# Fitting a nanobody to an acidic and hydrophobic surface

Covering hydrophobic side chains helps proteins associate, but taking water away from a carboxylate is costly unless a polar partner replaces it. This site poses both problems at once, with valines, leucines and isoleucines set among aspartates and glutamates. It belongs to a photosynthetic reaction centre cytoplasmic domain-containing protein from Methanobrevibacter.

Target: MRIKEDLINKEVLDGGAELIGKVVDVVMDKDTFEVTDLVIKKTGIADQIKAGGENVVPSELVKVIGDKILLKSDDDI

Starting nanobody: QVQLQESGGGLVQPGGSLRLSCAASGFKFSYTQMSWVRQAPGEGREWVSSISAYGGLIYYDDSVKGRFTIARDNVKNTLYLLMDSLKSDDTAVYYCTTEYFGQKGGPTTAVWGQGTQVTVSS

Every structure and outcome here reflects a computed view of the interface, not a laboratory measurement. Numbering runs sequentially along each chain, without an antibody scheme. Residues belong to the binder unless marked as the target's.

## Trial 1: Y31M

In CDR1, Y31 lies against target E60, L61 and I77. How does methionine compare?

Result: The change is predicted to be harmless, and the start remains the running best. M31 still meets target E60 and L61, suggesting that the ring is dispensable.

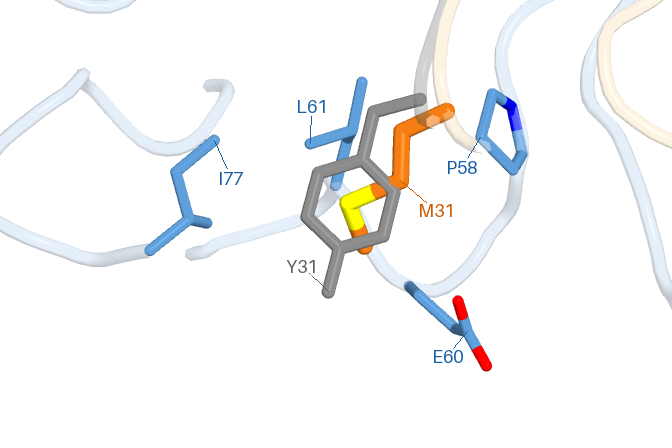
Y31M with target P58, E60, L61 and I77, showing the old side chain in gray, the new in orange and target residues in blue. Each close-up shows one of several predicted models, with close polar atoms joined by dashes; only those that persist from model to model count as bonds in the text.

## Trial 2: G106H

G106 in CDR3 only grazes target D14 and G16. What does histidine do here?

Result: Predicted binding is about the same, so glycine stays. H106 merely brushes target D14, probably too peripheral to matter.

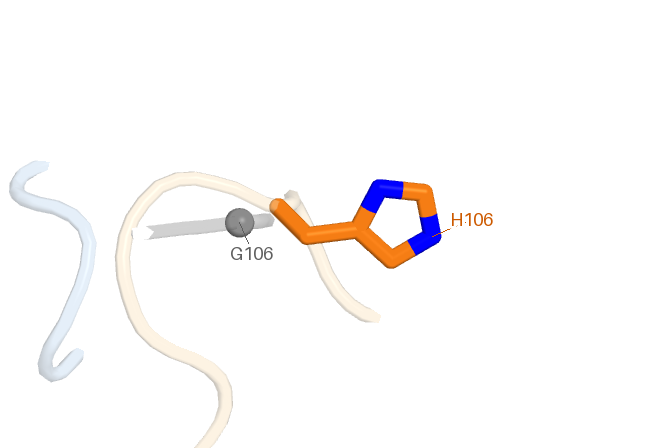
G106H, with no target residue near enough to draw.

## Trial 3: Q33H

Q33 in CDR1 rests on target N55 and hydrogen-bonds to the backbone of target V56. How does histidine fare?

Result: It is predicted to be severely damaging and is dropped. No reliable binding arrangement emerges, perhaps because the ring cannot reproduce glutamine's hydrogen-bond geometry.

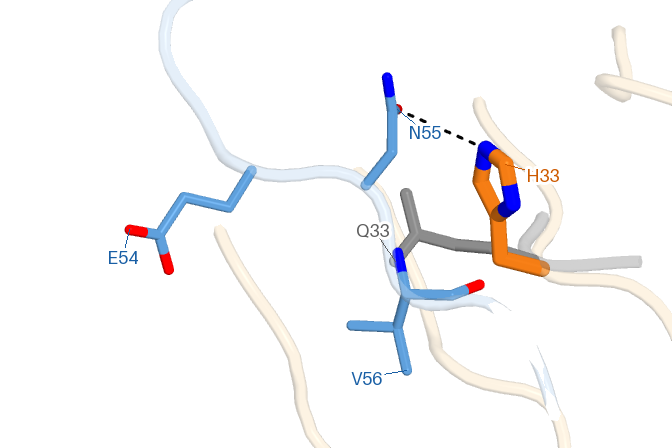
Q33H with target E54, N55 and V56.

## Trial 4: Y54L

Y54 in CDR2 covers target P58 and hydrogen-bonds to target E60. What happens with leucine?

Result: Leucine is predicted to be tolerated but is not adopted. It only skims target T36 and D37, and Y100 stops packing against target D74. These lost contacts appear dispensable here.

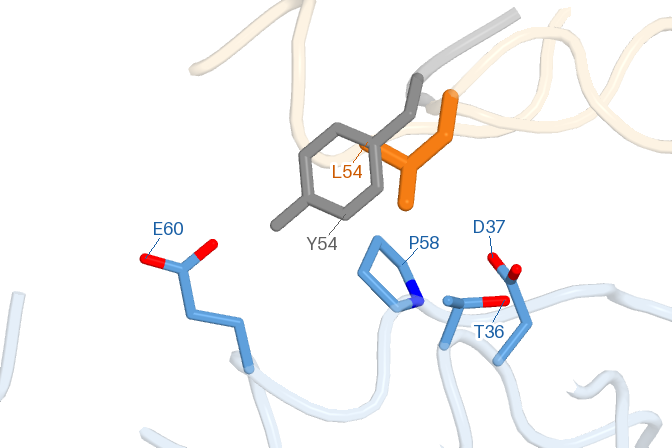
Y54L with target T36, D37, P58 and E60.

## Trial 5: Y59F

Y59 in CDR2 lightly touches target V56. What if it loses its hydroxyl?

Result: The change is computed to be neutral, and tyrosine stays. F59 sits more fully against target V56, apparently adding little.

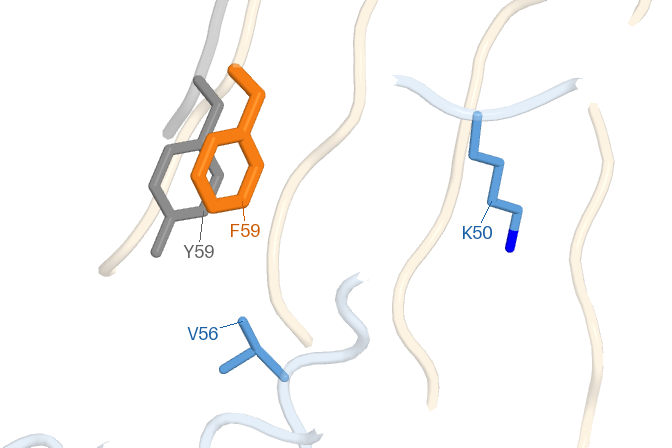
Y59F with target K50 and V56.

## Trial 6: E99G/G106H

In CDR3, E99 lies against target K42 in a salt bridge, while G106 grazes target D14 and G16. What follows from changing both?

Result: This is a far poorer predicted binder, and it is discarded. It has no dependable placement on the target. Since G106H alone is neutral, losing the glutamate is the likelier cause.

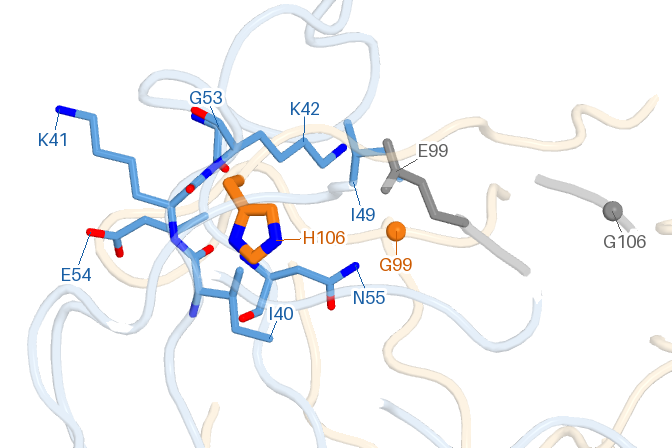
E99G/G106H laid onto the earlier design's pose, with target residues including K42, I49 and N55.

## Trial 7: A53L

A53 in CDR2 sits against target P58. What does a larger hydrophobic side chain do?

Result: Leucine is predicted to diminish binding sharply, so alanine stays. The complex can no longer be modelled with confidence, plausibly because the extra bulk lacks room.

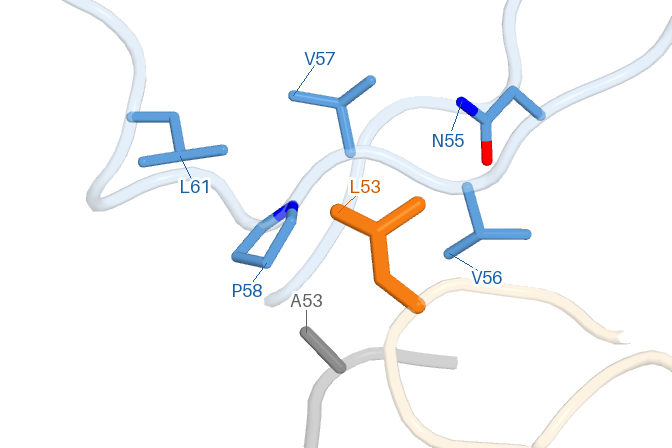
A53L with target N55, V56, V57, P58 and L61.

## Trial 8: Y100R

Y100 in CDR3 leans on target D74 and hydrogen-bonds to it. How does a positive charge compare?

Result: Arginine is predicted to be tolerated, leaving the running best unchanged. Its salt bridge to target D74 seems an even trade for tyrosine's contacts.

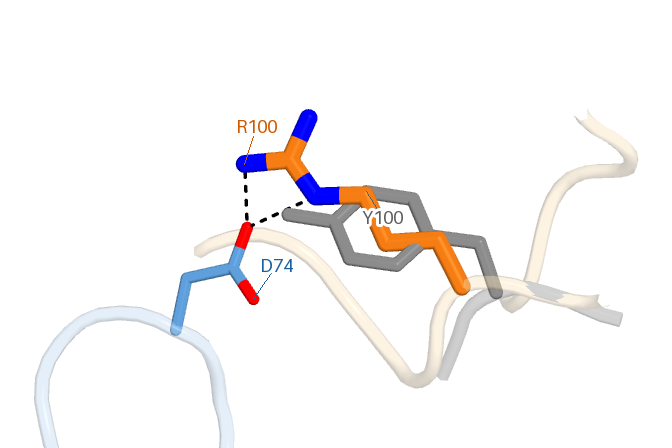
Y100R with target D74.

## Trial 9: G102I

G102 in CDR3 shares a backbone-to-backbone hydrogen bond with target D74. What happens with isoleucine?

Result: Predicted binding holds level, and the change is not kept. I102 reaches target L61, S73, D74 and I77, but the backbone bond disappears, as does Y100's packing on target D74. Gains and losses may cancel.

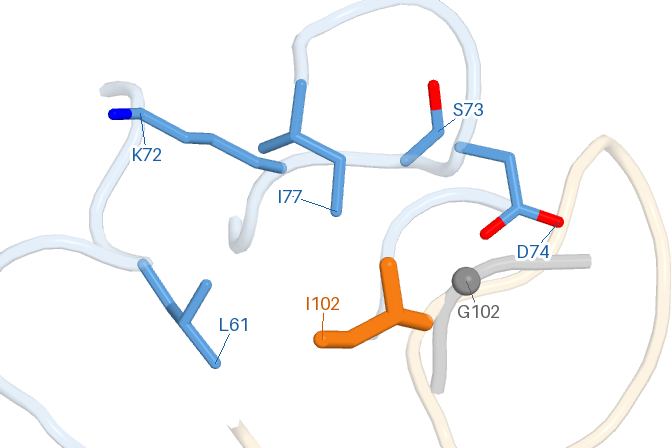
G102I with target L61, K72, S73, D74 and I77.

## Trial 10: G102L

What if leucine replaces that same glycine, whose backbone bonds to target D74?

Result: The change is predicted to boost binding and enters the running best. L102 nestles against target L61, S73 and I77 while keeping the backbone bond. K28 gains a salt bridge to target D74, although Y100 again loses its packing there. Branching farther from the backbone than isoleucine may let leucine add contact without disturbing the loop.

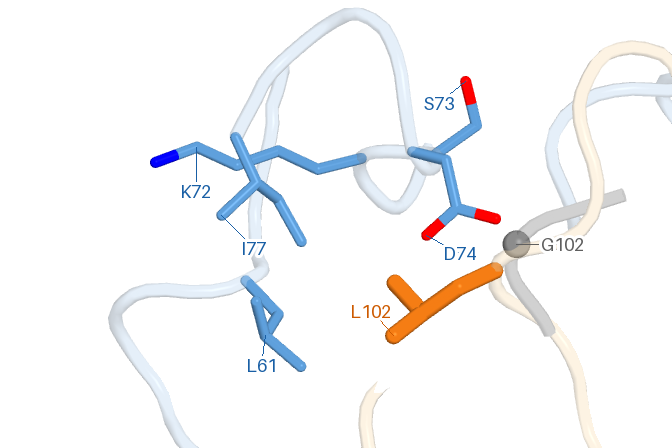
G102L with target L61, K72, S73, D74 and I77.

## Trial 11: G56N

G56 in CDR2 has no consistent contact with the target. What does asparagine do?

Result: It is predicted to be helpful and is carried forward with L102. N56 hydrogen-bonds to target D37, and Y54 settles against target T36. These gains seem to outweigh losing Y54's bond to target E60 and L57's contact with target V56.

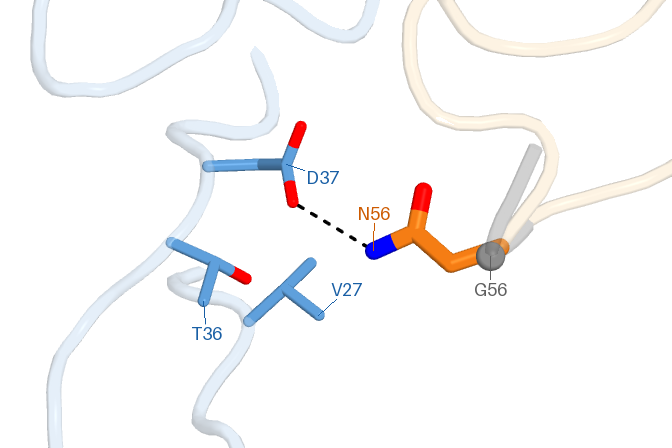
G56N with target V27, T36 and D37.

## Trial 12: Y54N

Y54 now lies across target T36, D37 and P58. How does a small amide compare?

Result: The change is computed to be unfavorable, so tyrosine stays. N54 scarcely reaches target D37, although L57 regains target V56. Given leucine's earlier tolerance, nonpolar bulk may matter, though the backgrounds differ.

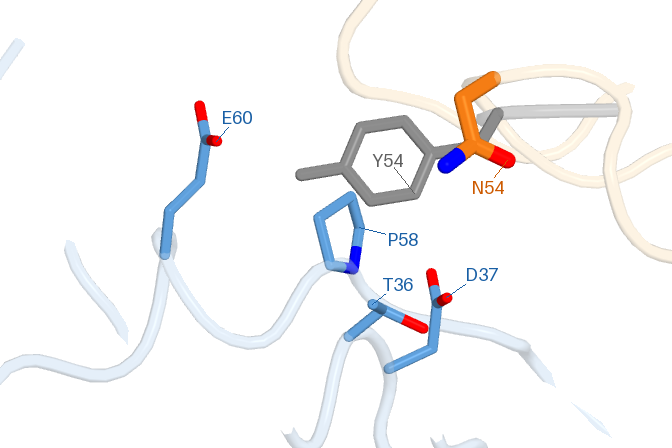
Y54N with target T36, D37, P58 and E60.

## Trial 13: F101H

F101 in CDR3 sits among target V57, L61 and L71. What happens with a polar ring?

Result: Histidine is predicted to be very harmful and is rejected. It holds no stable target contact, and Y100 loses its bond to target D74. New contacts from Q33, L57 and Y100 do not compensate, probably because this hydrophobic patch needs a nonpolar partner.

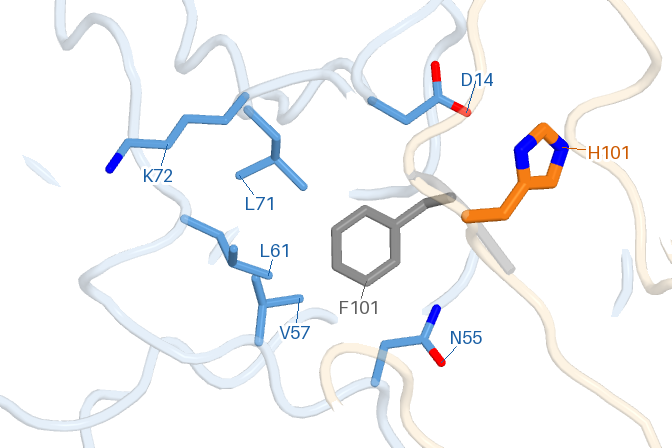
F101H with target residues including V57, L61 and L71.

## Trial 14: K28L/T108F

K28 in CDR1 forms a salt bridge with target D74 and touches target I77. T108 in CDR3 touches target I20 and bonds to target D14 through both backbone and side chain. What if both become hydrophobic?

Result: The variant is a poorer predicted binder and is set aside. L28 keeps only target I77. F108 retains the backbone bond and meets target I20 and I45, while F101 loses target L61 amid other shifts. Removing two polar links to aspartates may be responsible, but neither change is isolated.

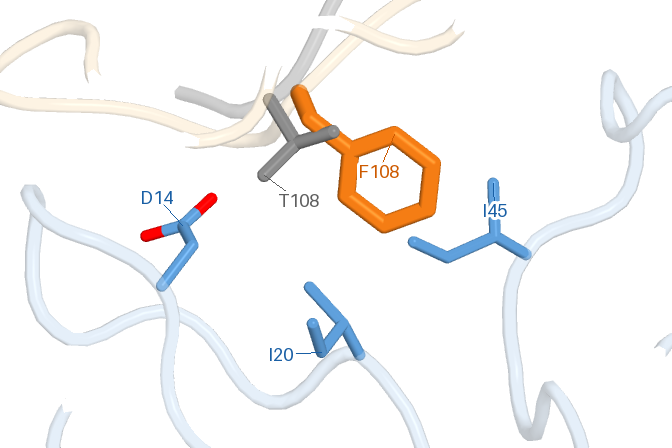
T108F with target D14, I20 and I45.

## Trial 15: N56S/L57V

In CDR2, N56 hydrogen-bonds to target D37, and L57 rests on target V27. What does shortening both do?

Result: The pair is predicted to be advantageous and joins L102 in the running best. S56 keeps the bond, and V57 lies against target V56. Y54 regains its bond to target E60, while Y59 touches and hydrogen-bonds to target E54. The loop may seat better, though neither change can take sole credit.

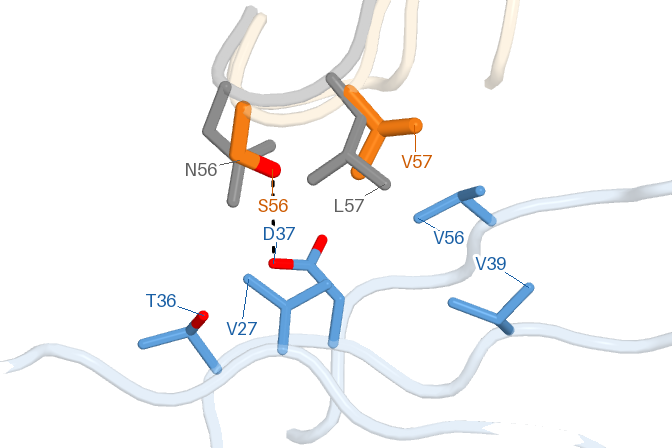
N56S/L57V with target V27, T36, D37, V39 and V56.

## Trial 16: S35K

S35 in CDR1 just brushes target A51. How does a long, charged side chain fare?

Result: Lysine is predicted to diminish binding, so serine stays. K35 bonds to the backbone of target G52, but Q33 loses its bond to target V56, and Y59 its packing on target E54 and V56. Despite gains at V57 and E99, lysine may unsettle its neighbors.

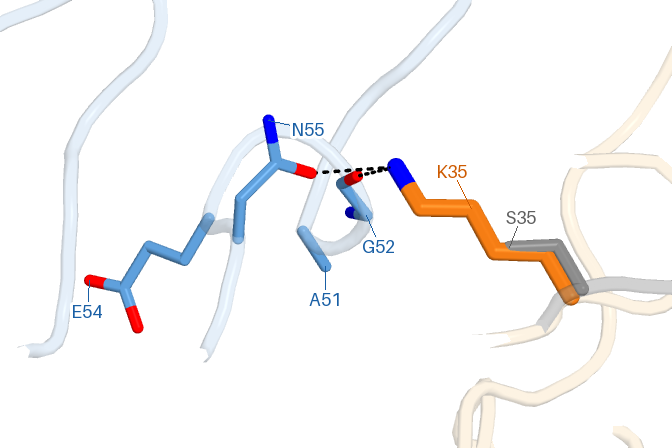
S35K with target A51, G52, E54 and N55.

## Trial 17: Y54R/T108F

Y54 covers target T36 and P58 and bonds to target E60, while T108 hydrogen-bonds to target D14. What do arginine and phenylalanine do together?

Result: They are computed to be unfavorable and are not kept. R54 forms salt bridges with target D37 and E60, touches target T36 and bonds to its backbone. F108 makes no lasting contact, and T97 and E99 lose target I49. T108F appears in both this setback and trial 14, which casts suspicion on it, but it is never tried alone.

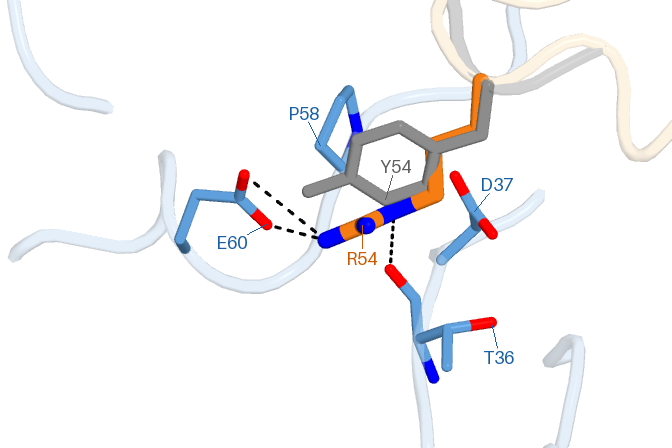
Y54R with target T36, D37, P58 and E60.

## The overall best: G56S/L57V/G102L

The design from trial 15 is a far better predicted binder than the start, with a confidently modelled interface.

Final sequence: QVQLQESGGGLVQPGGSLRLSCAASGFKFSYTQMSWVRQAPGEGREWVSSISAYGSVIYYDDSVKGRFTIARDNVKNTLYLLMDSLKSDDTAVYYCTTEYFLQKGGPTTAVWGQGTQVTVSS

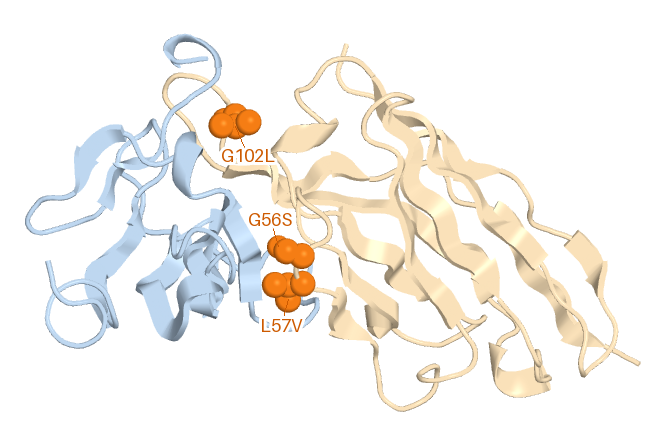
The final complex, with the target pale blue, the binder pale orange and the side chains changed by G56S/L57V/G102L as orange spheres.

## What does this target want from a binder?

The predictions favor nonpolar CDR3 side chains on the hydrophobic patch: F101 against target V57, L61 and L71, and L102 against target L61 and I77, with its backbone bond to target D74 intact.

Around them, they favor well-placed polar partners: Q33 for the target's strand backbone, probably E99 for target K42, and possibly T108 for target D14. CDR2 does best with small A53 against target P58, a bulky residue such as tyrosine at 54, and a compact hydrogen-bond donor at 56 for target D37, especially serine paired with V57.

Positions 31, 59, 100 and 106 accept the single changes tried without predicted gain. The predictions argue against histidine at 33 or 101, leucine at 53, asparagine at 54 and lysine at 35. Although the site is rich in acids, none of the variants that introduce lysine or arginine improves predicted binding.